The target is a protein from a Candidatus Lokiarchaeota archaeon, annotated as containing a pyruvate/ketoisovalerate oxidoreductase catalytic domain.

Target sequence: MKSVGDIYNILIAGIGGQGVVRLGKILREFGIHTPLIKNVVGTETRGVSQREGSVSATARYLIDSRVYSLDQGYEVSDLISPLIPINDAHLVLGLEPLETIRNLRFISEQTVVIVNTHKHYPRDVIIGAEKEKTYPSTSKIVDLLDQFARRVISMDFNQLSTAKLKSAIYANTIILGVGVREFKEIFDKKIMRNLIRNSFKRAEANLKAFDLGYNLINEF

The starting binder has 93 residues: GYPLVYPEAKNIYSDEKGPIYVVILRDLDNGDEVVVVLGGRALLFIKQVFAIMKLFIPDREEYLRQLKEMADIFIENGLSEEDVREAYEEYSR

In silico complex, binder last:
Amino acid sequence: MKSVGDIYNILIAGIGGQGVVRLGKILREFGIHTPLIKNVVGTETRGVSQREGSVSATARYLIDSRVYSLDQGYEVSDLISPLIPINDAHLVLGLEPLETIRNLRFISEQTVVIVNTHKHYPRDVIIGAEKEKTYPSTSKIVDLLDQFARRVISMDFNQLSTAKLKSAIYANTIILGVGVREFKEIFDKKIMRNLIRNSFKRAEANLKAFDLGYNLINEF
Amino acid sequence: GYPLVYPEAKNIYSDEKGPIYVVILRDLDNGDEVVVVLGGRALLFIKQVFAIMKLFIPDREEYLRQLKEMADIFIENGLSEEDVREAYEEYSR
């Protein structure tokens, strides 16, 4: 008897040094430790310049059909590719606004996008006199994402992290918390908190950041 | 810079949902190339490309010139003429 489950696709988009790879690893490890998830695949993709270039990571979950069944399941195959098909993302963690829009091709009317509106200017933009010409305003980026996604949750998470946790370094863990809240039918908060505790040297601050994001918008 | 793409579309596989294309996108800001596998959602993808062009090309005359050029490239590379025309009409207004 064949069993088919849904595939849940998570994309993390940002630049080198923002913790894209770490978040990808945390999300893939969550899938490994979660009984509802039969298979986990994912990868990282880097641009030409690793330090200032685009970085993305994926996590793809095959839901075990024996635990529950969804109408859009796959008939004969497990997850094969670590790459997300075009327009098939369910959750996008956008750590940087421009890098989020560069990945628009993965977004569709099923996608929830969580986007950090804190800009990270590329090196050539920083030295140029006309910054605004080469980096679109965040409001235009968010409006464009809103045109295609099911939902866009946008905020300057760096400012929030600084205000609540005295440092911007926790912004990505806040973003993770928001994303986990949006998919409560997949994510187990306890498992995720344990993975966070084991993944960061500053475990307690990152747990606070995760909880802050998880509780940020209660009408999710 | 502008995230202008140079699509090279090749049908590499067909299933019940239609042809699957490999489309190569080149990010003009950093020179990166992204390989995109495009299946049965071509209209949505075409609209997304046009929307990005609109975001990054503020001069309307240049935008419209590049939009027409991209539409022609999509048709020449085998994407549905009906889909391309629908998206073009929406984004040229």

The site on the target combines helical residues, including L98, R102, L104, R105 and L144, with loop residues such as I86, N87, I107, P136 and F148. All structures and binding effects here are computed, and none is an experimental measurement. Each candidate carries substitutions in the binder and is compared with the parent sequence, the best design up to that point.

Q: Binder G39, in strand 3, has no stable contact with the target. Would G39A be predicted to tighten or loosen the grip?

A: Tighten it, and G39A enters the parent sequence. A39 rests against target I86, while binder V34 loses touch with target R105. The added methyl group probably fills a little space beside the hydrophobic isoleucine.

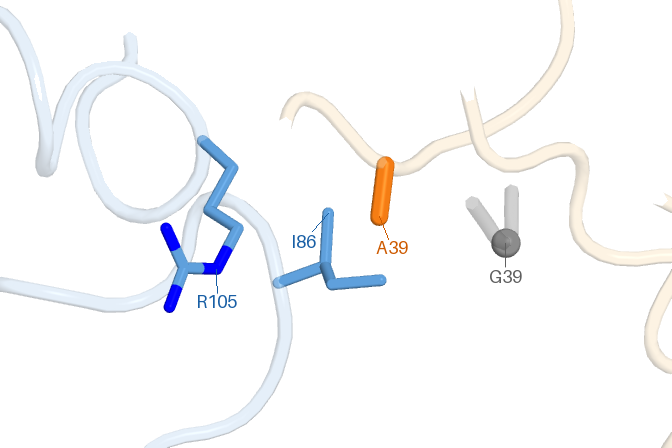
G39A near target I86 and R105, with the old side chain gray, the new one orange and target residues blue. In every panel, a dashed line is a polar contact in that particular model; the text goes by what most predictions agree on, which may be fewer bonds.

Q: Binder L55, in helix 1, lies against target P136, K140 and L144. Should L55M be considered a predicted gain-of-binding variant?

A: No, it is expected to lose much of its binding, and L55 stays. The candidate cannot be placed reliably on the target. Methionine is also hydrophobic, so the site may need leucine's particular branched shape.

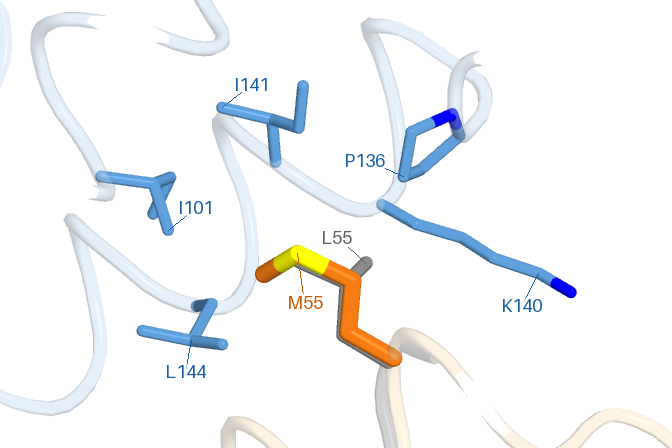
L55M with target I101, P136, K140, I141 and L144.

Q: Binder Q48, in helix 1, hydrogen-bonds to the backbone of target L104 and I107 and contacts L104 and F148. Do the predictions let me order Q48I without worrying about losing binding?

A: No, binding likely drops sharply, so Q48 remains. No dependable binding position emerges. Isoleucine lacks glutamine's amide, which presumably leaves those target backbone groups without a partner.

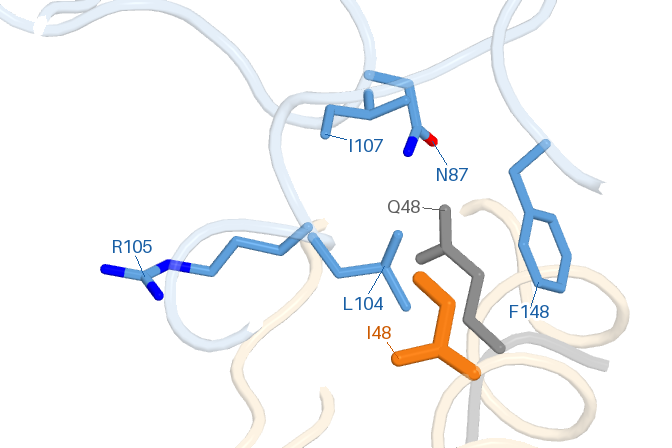
Q48I with target N87, L104, R105, I107 and F148.

Q: Binder K47, in helix 1, leans on target F148. Does K47L leave predicted binding better or worse than the parent sequence's?

A: Far worse, and K47 is kept. The modelled arrangement becomes uncertain. Lysine's long chain can lie along an aromatic ring with its charge in water, something the shorter, branched leucine may imitate poorly.

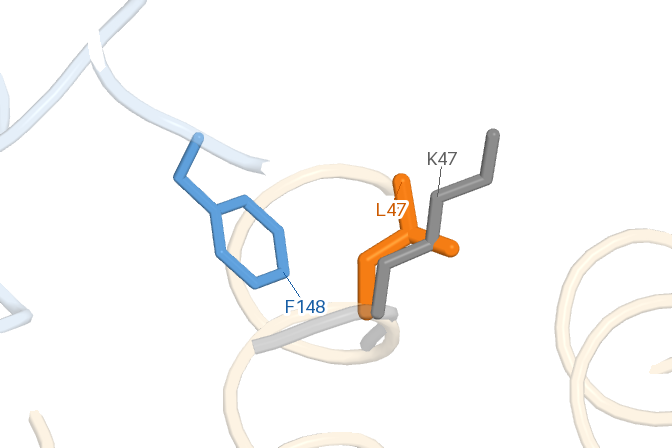
K47L beside target F148.

Q: Binder V35, in strand 3, makes a backbone hydrogen bond to target R102. In helix 1, L55 meets target P136, K140 and L144, and F56 meets target L98 and P136. Does combining V35A, L55V and F56A weaken or strengthen the modelled association?

A: It weakens it greatly, and the candidate is dropped. There is no trustworthy complex to inspect. Each substitution removes hydrophobic bulk, plausibly leaving gaps in the interface or the fold, but their effects cannot be separated.

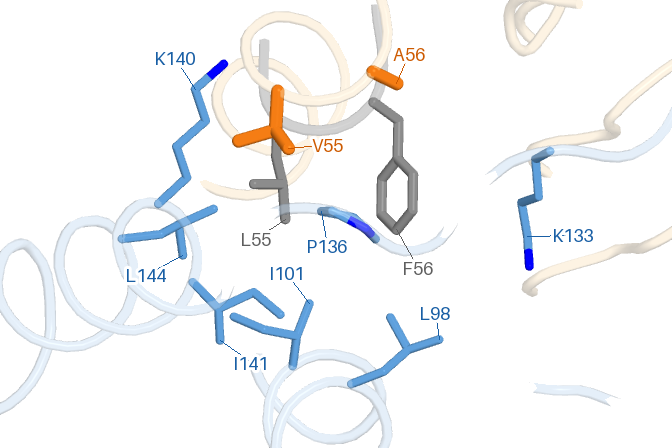
L55V and F56A with target L98, I101, P136, K140 and L144.

Q: Binder V37, in strand 3, forms a backbone hydrogen bond with target R105. True or false: V37R is predicted to bind less tightly than the parent sequence.

A: False; it is predicted to bind more tightly, and V37R is carried forward. R37 has no lasting target contact, though binder V34 again reaches target R105. These contacts do not clearly explain the gain.

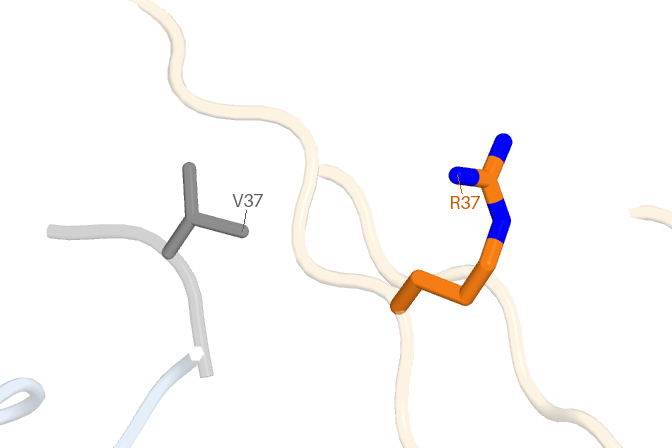
V37R, with no target residue near enough to draw.

Q: Binder F45, in helix 1, sits against target I86. Would F45L tighten or loosen the computed grip?

A: Neither, likely, so F45 stays. L45 still meets target I86, suggesting that this contact needs a hydrophobic surface but not an aromatic ring.

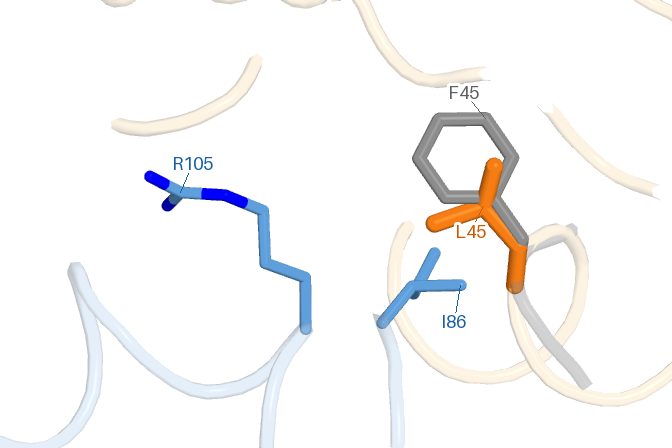
F45L with target I86 and R105.

Q: Binder N30, in a loop, only grazes target S54 and R102. Should N30W be considered a predicted gain-of-binding variant?

A: No, modelled binding is about neutral, and the parent sequence stands. W30 just brushes target R102, and the binder shifts. Binder D29 loses its salt bridge to R102, and binder D32 loses its contact with target G47 and its hydrogen bond to the target V48 backbone. These polar loop and strand contacts therefore seem dispensable.

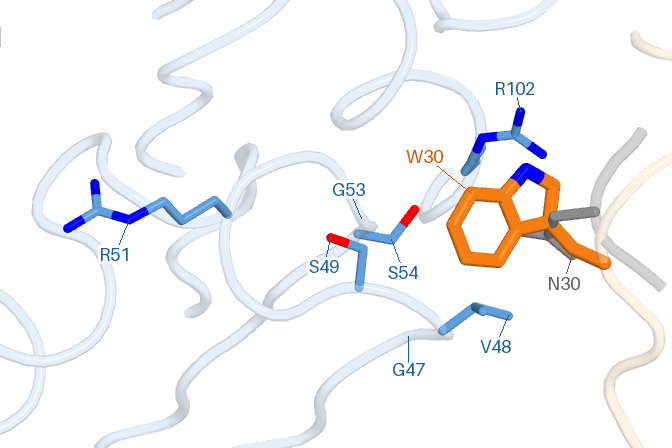
N30W near target G47, V48, S54 and R102.

Q: In binder helix 1, L44 touches target N87 and F148, K47 touches target F148, and F56 touches target L98 and P136. Can I order L44W, K47R and F56A together without expecting to lose binding?

A: No, predicted binding falls steeply, and none is kept. W44 hydrogen-bonds to the target I107 backbone and meets S108 and F148, R47 stays on target F148, and binder Y2 reaches target L98 and R102. However, A56 loses its hold, and the links from binder D29 to target R102 and binder Q48 to target N87 disappear. Removing the F56 ring is a plausible cause, though it is never tested alone.

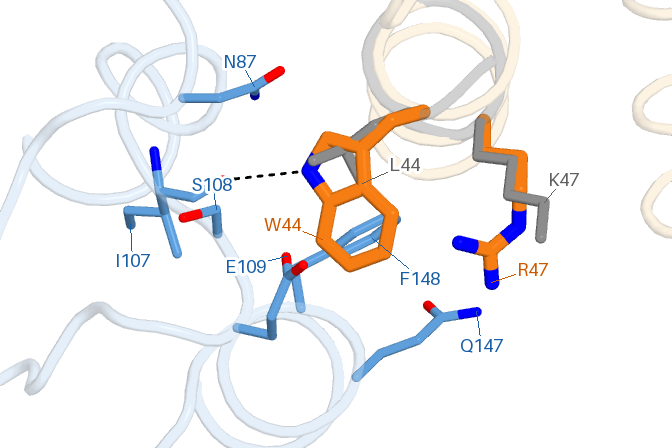
L44W and K47R with target N87, I107, S108 and F148.

Q: In strand 3, binder D32 contacts target G47 and hydrogen-bonds to the target V48 backbone. Binder L38, in the same strand, and F45 both touch target I86. Tell me whether D32Q, L38F and F45V together leave predicted binding better or worse.

A: Worse, so the candidate is set aside. F38 keeps target I86, but Q32 only skims target G47, and V45 scarcely reaches target I86 and N87. Binder Y2 gains target P122, while the D29 salt bridge to target R102 goes. Valine may be too short where leucine suffices, but no substitution can be singled out.

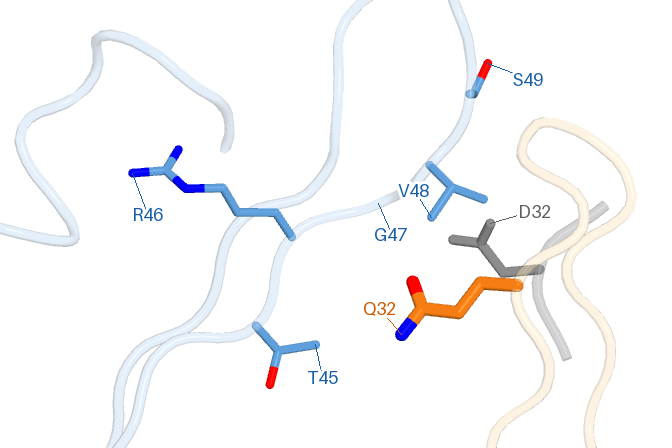
D32Q beside target R46, G47, V48 and S49.

Q: Binder E90, in helix 3, makes only glancing contact with target Q147. Does E90R weaken or strengthen the predicted association?

A: It does neither, and E90 remains. R90 is just as loosely engaged with target Q147, so the charge at this peripheral position probably matters little.

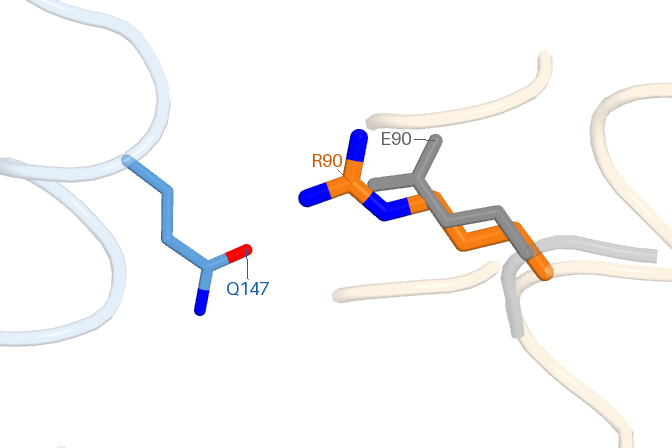
E90R beside target Q147.

Q: Binder P3, in a loop, nestles against target L98 and R102. True or false: P3K is expected to bind less tightly than the parent sequence.

A: True, and P3 is retained. K3 makes no persistent contact, and binder D29 loses its salt bridge to target R102. Binder R41 gains contact and a backbone hydrogen bond with target N87, plus a salt bridge to target D88, evidently without compensating. Proline's rigid ring may hold the loop against the target.

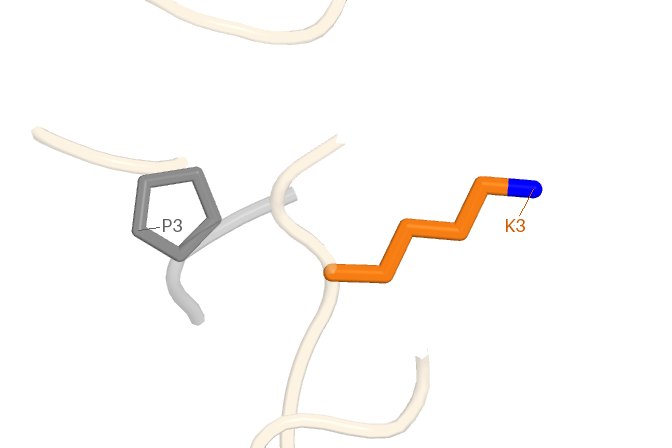
P3K, with no target residue in drawing range.

Q: Starting again from binder P3 against target L98 and R102, would P3A tighten or loosen the modelled grip?

A: Loosen it greatly, so P3 stays. A3 does not engage the target, and binder D29 and D32 let go of target R102 and G47, respectively. Since both a small neutral residue and a long charged one lose ground, the missing proline ring is the likely common cause.

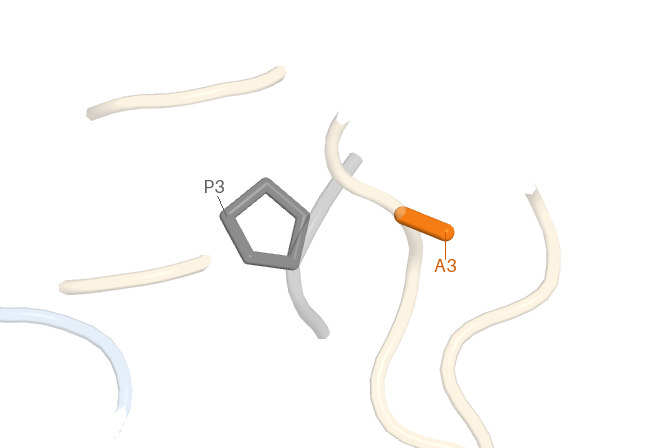
P3A, with no target residue close enough to show.

Q: Binder loop residue D29 contacts target R102 and forms a salt bridge with it. Binder K47 rests on target F148, and L55 on target I101, P136, K140 and L144. Should the combination of D29R, K47E and L55Y be considered a predicted gain-of-binding variant?

A: No, expected binding drops heavily, and all are discarded. The binder finds no convincing placement. R29 could repel target R102, E47 could suit the target's aromatic ring poorly, and Y55 could crowd its site, but the blame cannot be divided.

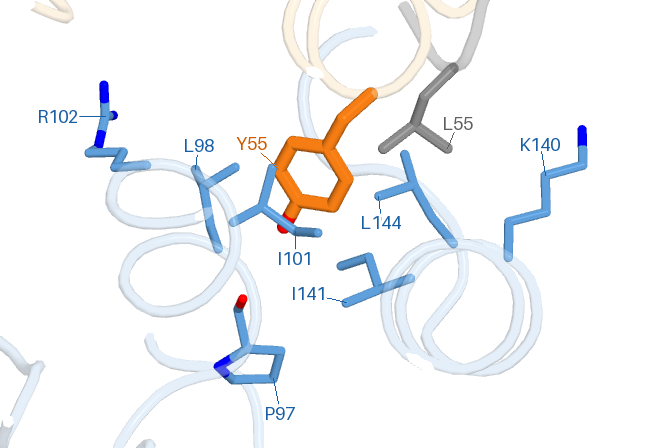
L55Y with target L98, I101, K140, I141 and L144.

Q: Binder P7 in strand 1, I24 in strand 2 and G31 in a loop all lack stable target contacts. Going by the predictions, can I order P7Y, I24E and G31D together without worrying about losing binding?

A: Yes, binding should improve, and all three join the parent sequence. None of the new residues holds the target, but the binder shifts. Binder V35 gains a backbone hydrogen bond to target R102, L38 meets target L104, and I52 meets target L144. Binder D27 and D29 lose their salt bridges to target R102, and D32 leaves target G47. The benefit seems indirect and cannot be assigned to one substitution.

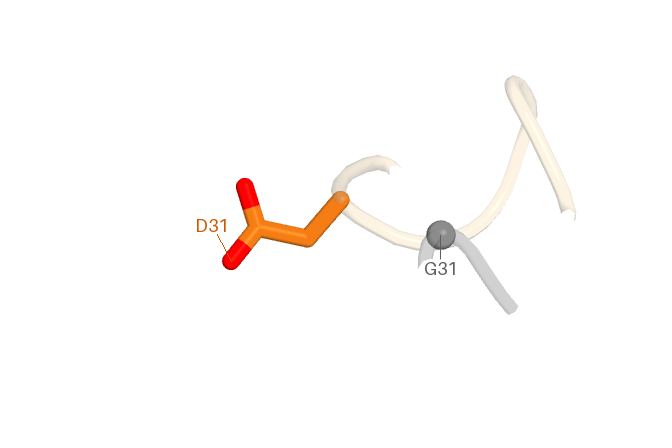
G31D, with no target residue near enough to appear.

The best design overall carries P7Y, I24E, G31D, V37R and G39A. It has a confidently modelled interface and is predicted to bind far better than the starting binder.

Final sequence: GYPLVYYEAKNIYSDEKGPIYVVELRDLDNDDEVVVRLAGRALLFIKQVFAIMKLFIPDREEYLRQLKEMADIFIENGLSEEDVREAYEEYSR

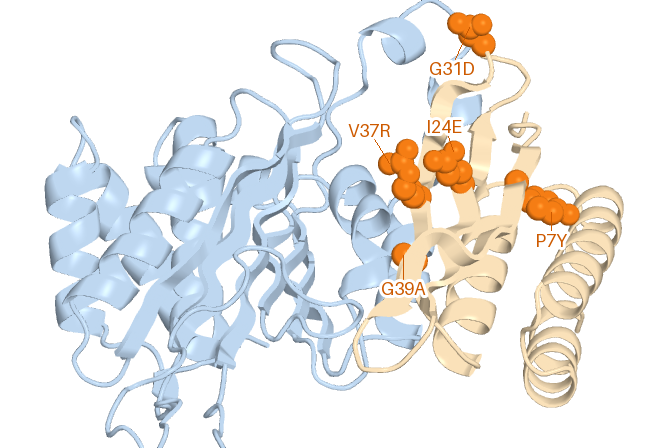
The final complex, with the target pale blue, the binder pale orange and side chains that differ from the start as orange spheres.

The predictions favor an interface built around binder helix 1. They point to glutamine at 48 for the backbone of target L104 and I107, lysine at 47 along target F148, and leucine at 55 among target I101, P136, K140, I141 and L144. Hydrophobic binder residues L44, A51, I52 and F56 extend the contact across target F148, L144, L104 and L98, although they are not tested individually. Binder strand 3 meets target R102 and L104, binder I20 covers target I86, and binder Y91 hydrogen-bonds to target Q147.

The predictions also favor alanine over glycine at binder position 39, arginine over valine at 37, and proline at 3, even though none is among the final design's main contacts. Position 45 accepts phenylalanine or leucine, positions 30 and 90 tolerate the changes tried, and salt bridges to target R102 appear optional. The changes to avoid are those that remove the Q48 amide, reshape L55, trade K47 for leucine or replace P3, and probably those that strip the ring from F56.